The target is a bacterial alpha-D-phosphohexomutase C-terminal domain-containing protein, and the sequence used here may represent a single domain of it.

Target sequence: MTAKLGNPIYQRIDAPATPEQKDRLKKLSPDDVTATTLAGDAITAKLTKAPGNQAAIGGLKVTTAEGWFAARPSGTENVYKIYAESFKDEAHLQAIFTEAEAIVTSALG

The site is a surface of beta strands and neighboring loops, where aromatic side chains lie among charged ones. The binder is a helical miniprotein of 71 residues.

Starting binder sequence: QRSKEEEQNIILEFWVGLDDIVEEGKKEGYSKEEIADLLIKFAGRTIKNNDYSEREVEKLLQVLEVVLKQL

Co-folded model of the target and the binder:
Amino acid sequence: MTAKLGNPIYQRIDAPATPEQKDRLKKLSPDDVTATTLAGDAITAKLTKAPGNQAAIGGLKVTTAEGWFAARPSGTENVYKIYAESFKDEAHLQAIFTEAEAIVTSALG
Amino acid sequence: QRSKEEEQNIILEFWVGLDDIVEEGKKEGYSKEEIADLLIKFAGRTIKNNDYSEREVEKLLQVLEVVLKQL
């Protein structure tokens, strides 16, 4: 029975970004993220490196108990990509995307 | 064994790899069927070449399905 964990919902979207914004996204620090919640859930981590192997994520990842997003620049287009997982439902996933875009926009200044 | 954060990063890296294949395939003029074949081969190699748990494989396959449906 998987009722406590829920069923994950995965989606990826593009958001517009200039080459300068993409370069800044690659160089963000966790400290550049001032938000404390994501889609109604407390933020548990803000990461720019993978915890297991310490490889650079190439962007920003933000986690909560109920989901996460990662924002990474596109190598070929003037966009960045937001990858997300939600353990709740589609409405929660869409809230993650909306707030992720706001968080990234704010961090990029 | 793996932390939750490491598992999520495995999923992220796999997903980015699939997106790269789709972008390159479209740029090179591949049909949707040809891109799907490349995605399935990449996924099969990734899963076969790594010691992922059954739970991790299930999540990777869910992400593959998302990407294939968007072709």
């Amino acid at each position: 029975m998987t009722a406590k964990l829920g069923n994950p919902i995965y989606q990826r979207i593009d958001a517009p970004a200039t080459p300068e914004q993409k370069d800044r996204l690659k160089k963000l620090s966790p400290d550049d993220v001032t938000a404390t919640t994501l889609a109604g859930d407390a933020i548990t981590a803000k990461l720019t490196k993978a915890p297991g192997n310490q490889a650079a994520i190439g962007g920003l990842k933000v986690t909560t108990a109920e989901g996460w997003f990662a924002a990474r620049p596109s190598g070929t287009e003037n966009v960045y990509k937001i990858y997300a997982e939600s353990f709740k439902d589609e409405a929660h996933l869409q809230a993650i995307f909306t707030e992720a875009e706001a968080i990234v926009t704010s961090a990029l200044g | 064994q793996r932390s939750k954060e490491e598992e999520q990063n495995i999923i992220l890296e796999f997903w980015v790899g699939l997106d790269d294949i789709v972008e390159e395939g479209k740029k090179e003029g591949y049909s949707k069927e040809e891109i799907a074949d490349l995605l399935i081969k990449f996924a099969g190699r990734t899963i076969k070449n790594n010691d992922y748990s059954e739970r991790e494989v299930e999540k990777l396959l869910q992400v593959l399905e998302v990407v294939l449906k968007q072709l």

Helix 1 of the binder lays Leu12, Trp15 and Val16 across the region around target Trp68 and Tyr83, while helix 3 rests against target Tyr10. All structures and outcomes here are computed predictions, not laboratory measurements. Each candidate is made from, and compared with, the best design so far, called the template.

## Candidate 1: E23D

Our model suggests that E23D, in helix 1, enhances recognition of the target. Binder Glu23 forms a salt bridge with target Lys81 and a hydrogen bond to Thr76, but also lies near the target's negatively charged Glu77. The shorter aspartate keeps only the salt bridge, so relief of repulsion plausibly outweighs the lost hydrogen bond. E23D enters the template.

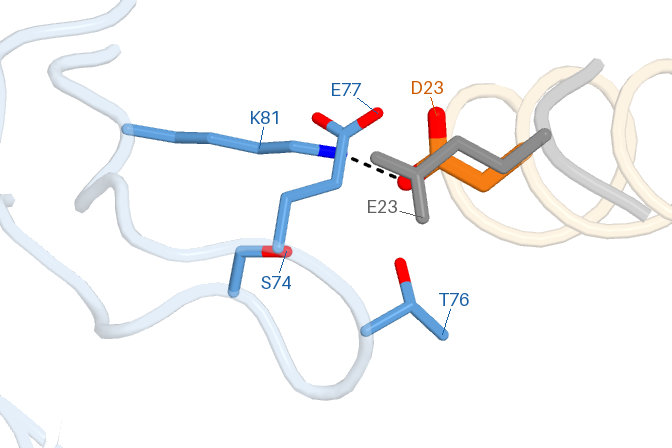
E23D, with the old side chain in gray, the new one in orange, and target Ser74, Thr76, Glu77 and Lys81 in blue. These views use one predicted model apiece and draw its polar contacts as dashes; a bond that most other predictions lack is treated as absent in the text.

## Candidate 2: D23M

Think of D23M as a downgrade to predicted binding. Methionine cannot form the salt bridge and only grazes target Lys81 and the stretch from Arg72 to Gly75. The binder shifts, and its Leu12 loses contact with target Trp68 and Ala70. This polar patch seems a poor setting for a hydrophobic side chain, and Asp23 stays.

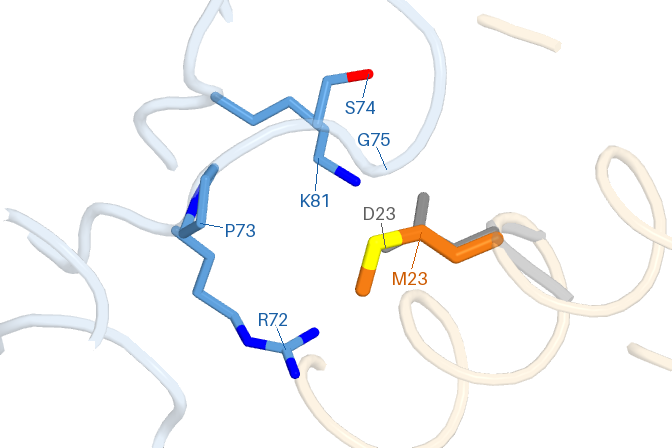
D23M near target Arg72, Pro73, Ser74, Gly75 and Lys81, with the old binder laid onto the new pose.

## Candidate 3: Q62Y

Relative to the template, Q62Y in helix 3 weakens the modelled association with the target. Both glutamine and tyrosine lie against target Tyr10, but the binder changes position with the substitution. The large, rigid ring may be hard to accommodate in the original arrangement. The template keeps Gln62.

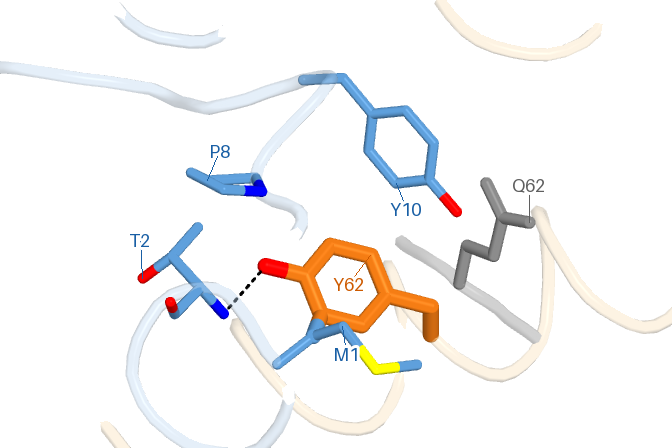
Q62Y with target Met1, Thr2, Pro8 and Tyr10.

## Candidate 4: W15F

The interaction made by the W15F candidate is predicted to keep roughly the strength of the template. In helix 1, phenylalanine preserves tryptophan's contacts with target Gln11, Arg12 and Tyr83 but gives up Tyr10, Trp68 and Ala84. New contacts elsewhere, including binder Ile11 against target Tyr10, may compensate for the smaller ring. With no clear gain, Trp15 is retained.

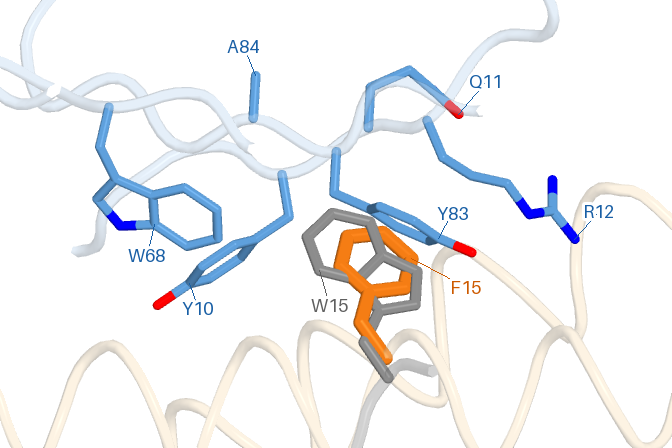
W15F among target Tyr10, Gln11, Arg12, Trp68, Tyr83 and Ala84.

## Candidate 5: E6R

The computed verdict on E6R is a probable loss in affinity. Glu6, early in helix 1, merely brushes target Gly52, and arginine finds no lasting partner. The substitution reverses a charge, but the contacts do not explain the loss. It is not carried forward.

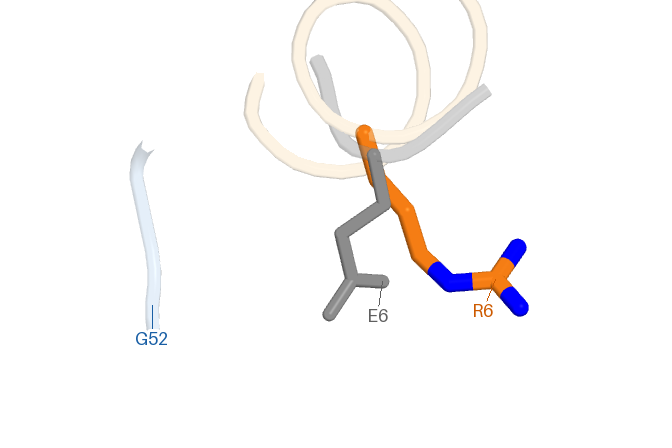
E6R beside target Gly52.

## Candidate 6: K4R and V63E

Our model suggests that K4R and V63E together severely hinder recognition of the target. In the template, Lys4 of helix 1 skims target Ala65, and Val63 of helix 3 sits against target Tyr10. The candidate cannot be placed reliably, so its contacts are unknown. A carboxylate is a likely misfit against an aromatic ring, but neither substitution is tested alone. Both are dropped.

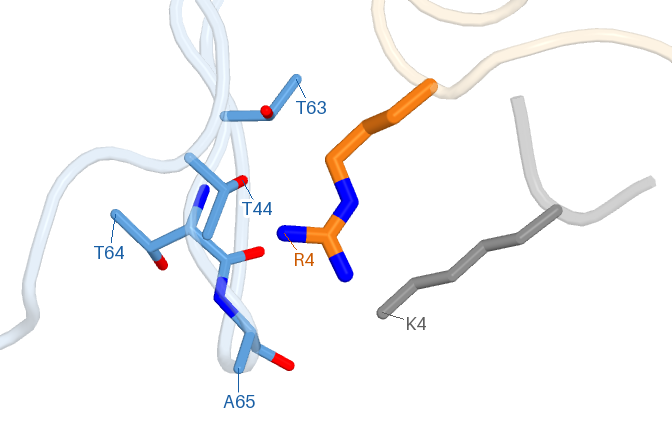
K4R near target Thr44, Thr63, Thr64 and Ala65, with the candidate laid onto the template's pose.

## Candidate 7: Q8D and K59R

Think of Q8D with K59R as a major downgrade to predicted binding. Gln8 of helix 1 hydrogen-bonds to target Lys61 and leans on Trp68, whereas the shorter aspartate does neither. In helix 3, arginine loses the faint contacts of Lys59. The binder moves, pulling its Trp15 off target Gln11 and Arg12. The damage cannot be apportioned between the substitutions, and neither is kept.

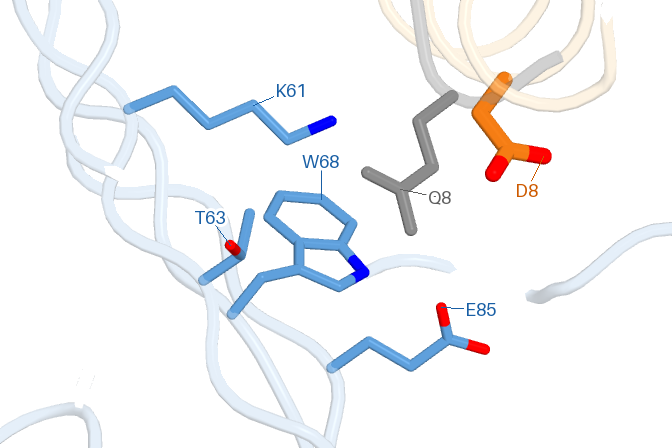
Q8D with target Lys61, Thr63, Trp68 and Glu85.

## Candidate 8: R55E

Relative to the template, R55E does not appreciably alter the modelled association. Neither arginine nor glutamate at this helix 3 position holds a steady contact with the target here, which probably explains why reversing the charge matters so little. Arg55 stays in the template.

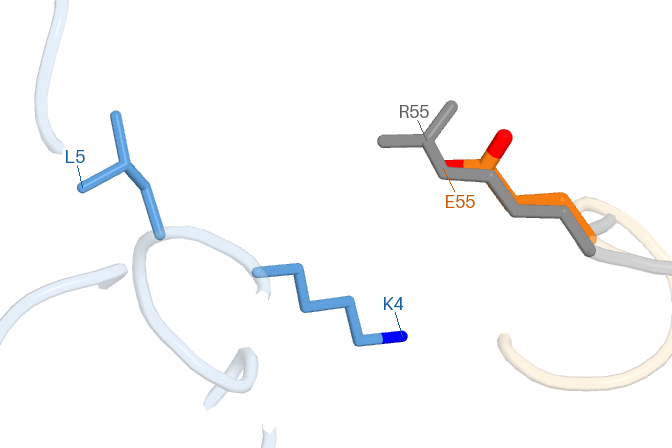
R55E near target Lys4 and Leu5.

## Candidate 9: K59I

The interaction made by the K59I candidate is expected to lose strength against the template. Binder Lys59 lightly touches target Pro8, Tyr10, Glu85 and Phe87. Isoleucine settles against Tyr10, while binder Gln62 loses its contact with that ring. This exchange, or the removal of a positive charge near target Glu85, could account for the decline. Lys59 is retained.

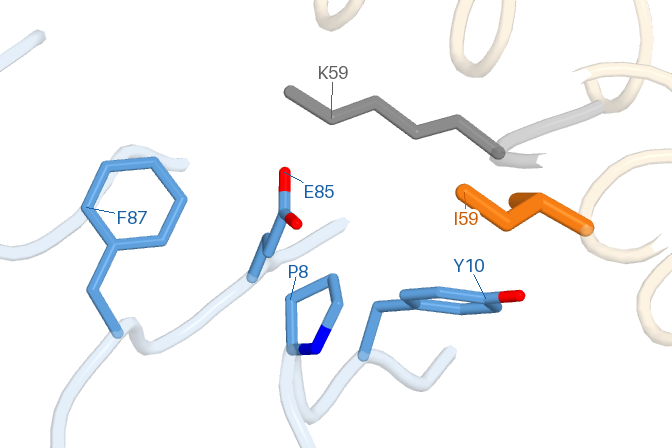
K59I among target Pro8, Tyr10, Glu85 and Phe87.

## Candidate 10: Q62L

The prediction for Q62L is a probable gain in affinity. Like glutamine, leucine rests on target Tyr10, but it offers the ring a wholly nonpolar surface without the bulk of the tyrosine tried earlier. Binder Ile11 also gains contact with that ring, while binder Arg55 and Lys59 engage target Asn7 and Pro8, respectively. A better hydrophobic fit is a reasonable explanation. Q62L joins the template.

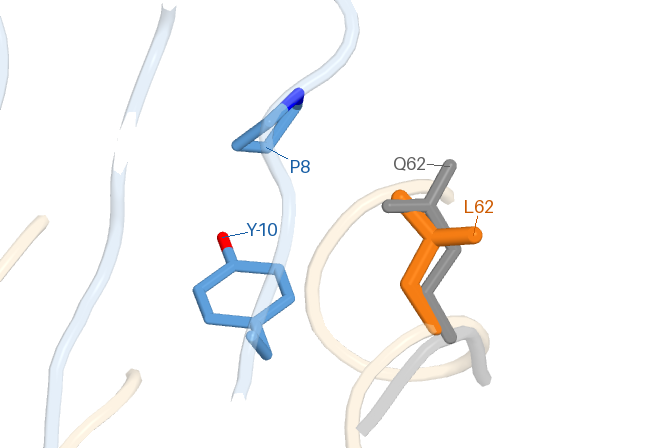
Q62L beside target Pro8 and Tyr10.

## Candidate 11: R55Y and E58Y

Our model suggests that R55Y and E58Y, both in helix 3, together enhance recognition of the target. In the current template, Arg55 hydrogen-bonds to target Asn7 and the backbone of Gly6, while binder Glu58 has no stable partner.

The new Tyr55 lies against target Leu5 and hydrogen-bonds to the backbone of Leu5 and Gly6, and Tyr58 takes over the bond to Asn7. Tyrosine combines a packing surface with a polar tip, which appears to suit this segment of the target. The gain belongs to the pair, and both are carried forward.

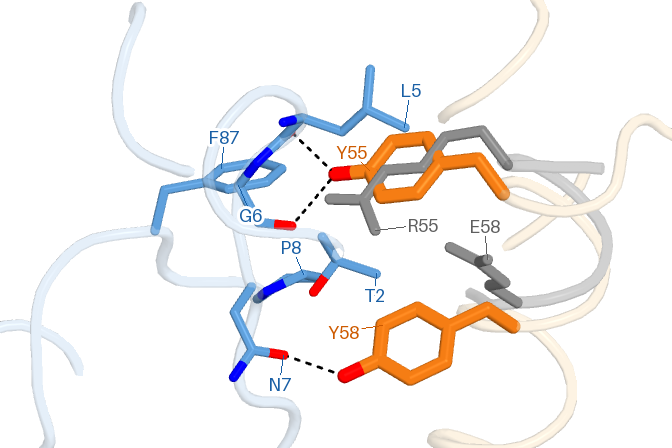
R55Y and E58Y with target Thr2, Leu5, Gly6, Asn7, Pro8 and Phe87.

## Candidate 12: Y55K

Think of Y55K as a step down in computed binding. Lysine reproduces neither the packing against target Leu5 nor the hydrogen bonds to the target backbone. Because binder Tyr58 is unchanged, this comparison suggests that Tyr55 makes a contribution of its own. The template keeps it.

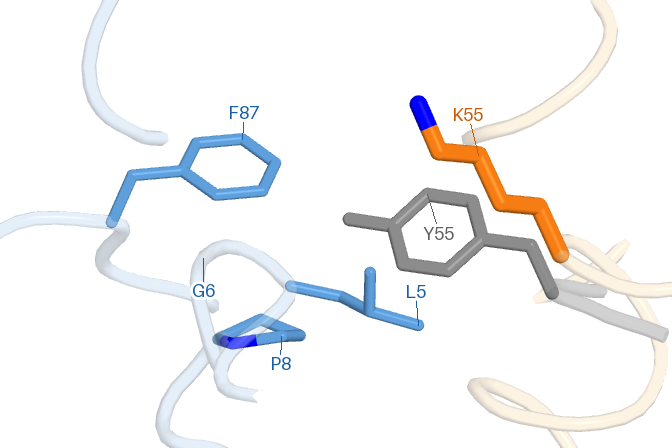
Y55K near target Leu5, Gly6, Pro8 and Phe87.

## Candidate 13: Q8Y

Relative to the template, Q8Y weakens the predicted association. Tyrosine reaches target Thr63, Trp68 and Phe87 and bonds to the backbone of Thr64, but forfeits glutamine's hydrogen bond to target Lys61. Farther away, binder Tyr55 loses its bond to target Leu5, and binder Asp19 its packing against target Arg12. A larger side chain can apparently gain local contacts at the expense of the overall fit. Gln8 stays.

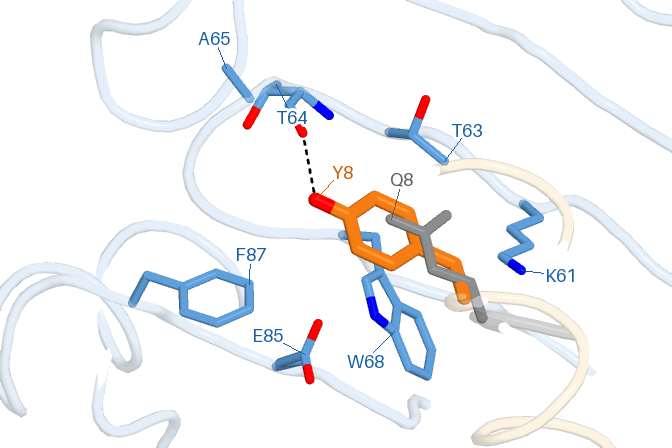
Q8Y among target Lys61, Thr63, Thr64, Ala65, Trp68, Glu85 and Phe87.

## Candidate 14: Y55F and L62I

With Y55F and L62I, the modelled interaction loses much strength against the template. Phenylalanine lacks tyrosine's hydroxyl, makes no bonds to the target backbone and scarcely reaches target Leu5. Isoleucine keeps leucine's contact with target Tyr10 but not with Pro8, and binder Tyr58 also lets go of target Asn7. Either seemingly conservative substitution could be responsible, and neither is adopted.

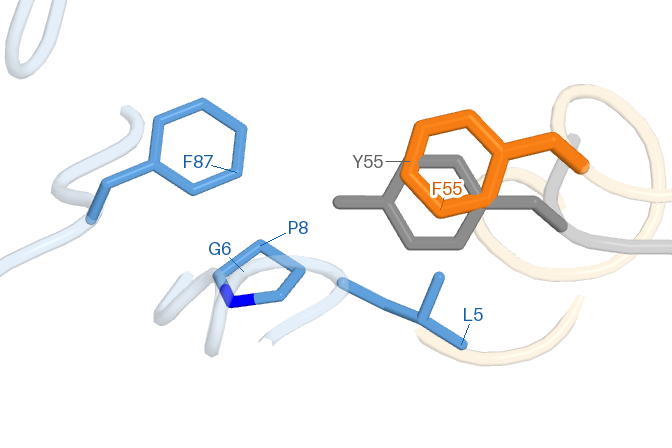
Y55F with target Leu5, Gly6, Pro8 and Phe87.

## Candidate 15: D23Q

For D23Q, the prediction is probably no real difference in affinity. Glutamine trades the salt bridge with target Lys81 for a hydrogen bond to target Thr76. Read alongside glutamate and methionine, this suggests that the position benefits from a polar contact that brings no negative charge close to target Glu77. Asp23 remains.

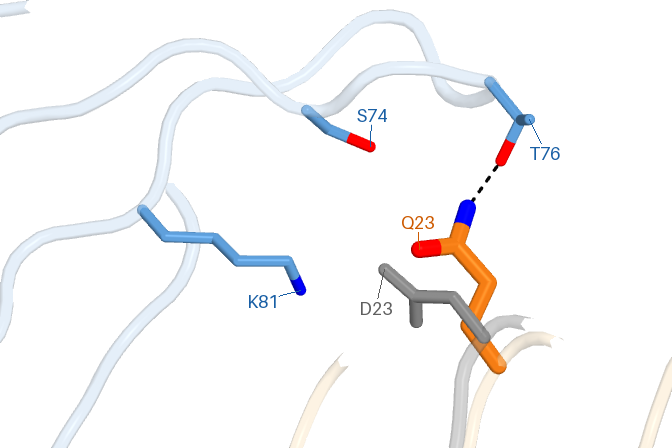
D23Q beside target Ser74, Thr76 and Lys81.

## Candidate 16: L12F and Y58K

Our model suggests that L12F with Y58K greatly hinders recognition of the target. Binder Leu12 nestles among target Trp68, Ala70 and Tyr83, whereas phenylalanine leaves Tyr83 and reaches Ile57 and Lys61. The binder shifts, and its Gln8 parts from target Lys61. Crowding may be the cause, but Lys58 also loses tyrosine's bond to target Asn7, so the effects cannot be separated. The template is unchanged.

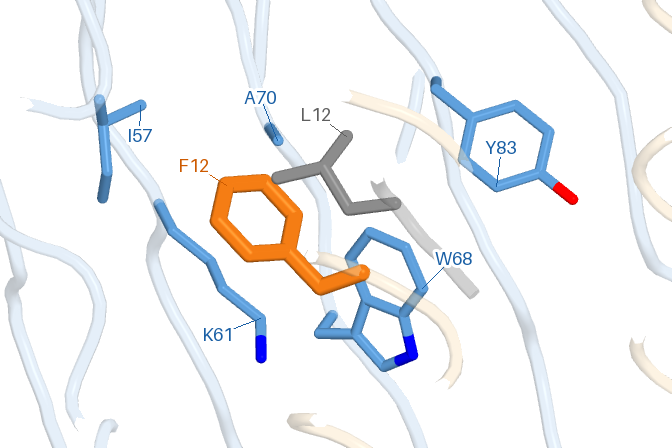
L12F among target Ile57, Lys61, Trp68, Ala70 and Tyr83.

## Candidate 17: D19W and V66F

Think of D19W with V66F as a steep downgrade to predicted binding. Asp19 of helix 1 forms a salt bridge with target Arg12 and a hydrogen bond to Tyr83, while Val66 of helix 3 touches target Tyr10. No dependable arrangement emerges for the candidate. Lost charge pairing and excess bulk at either position are both plausible causes. Both substitutions are discarded.

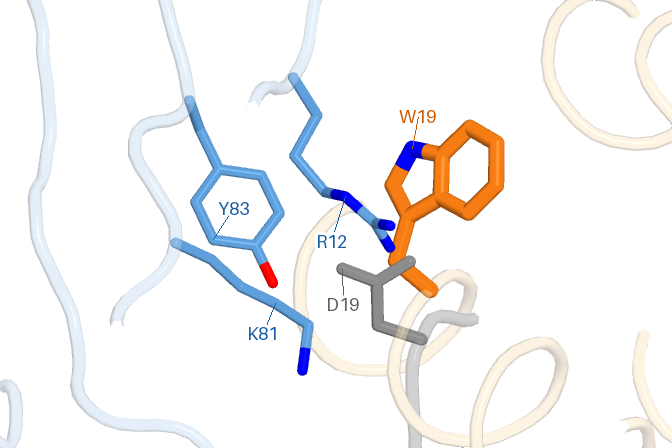
D19W near target Arg12, Lys81 and Tyr83.

## The resulting design

Candidate 11 is the best design overall. It carries E23D, R55Y, E58Y and Q62L, and its confidently predicted interface ranks far above that of the starting binder.

Final binder sequence: QRSKEEEQNIILEFWVGLDDIVDEGKKEGYSKEEIADLLIKFAGRTIKNNDYSEYEVYKLLLVLEVVLKQL

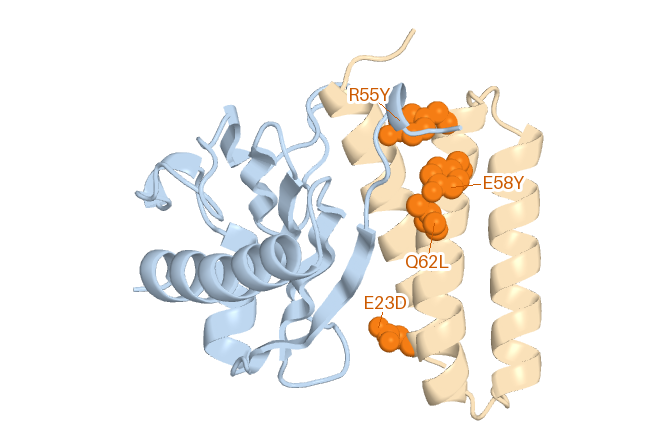
The final complex, with the target in pale blue, the binder in pale orange and the side chains that differ from the start as orange spheres.

## What the target asks of a binder

On helix 1, the predictions favor a hydrophobic center of Leu12, Trp15 and Val16 over the target's Trp68 and Tyr83 region, with phenylalanine tolerated at binder position 15. Polar residues flank this center: Gln8 pairs with target Lys61, and Asp19 with target Arg12 and Tyr83. Position 23 does best with aspartate or glutamine.

On helix 3, they favor aliphatic side chains around target Tyr10, supplied by Leu62, Val63 and Val66, with lysine retained at 59. Tyrosines at 55 and 58 extend the interface through hydrogen bonds to target Leu5, Gly6 and Asn7.

The predictions argue against tyrosine at binder position 8 or 62, methionine or glutamate at 23, arginine at 6, lysine at 55 and isoleucine at 59. More tentatively, because the evidence comes from paired substitutions, they discourage shortening Gln8, removing the hydroxyl of Tyr55, placing a negative charge at 63, or introducing aromatic bulk at 12, 19 or 66.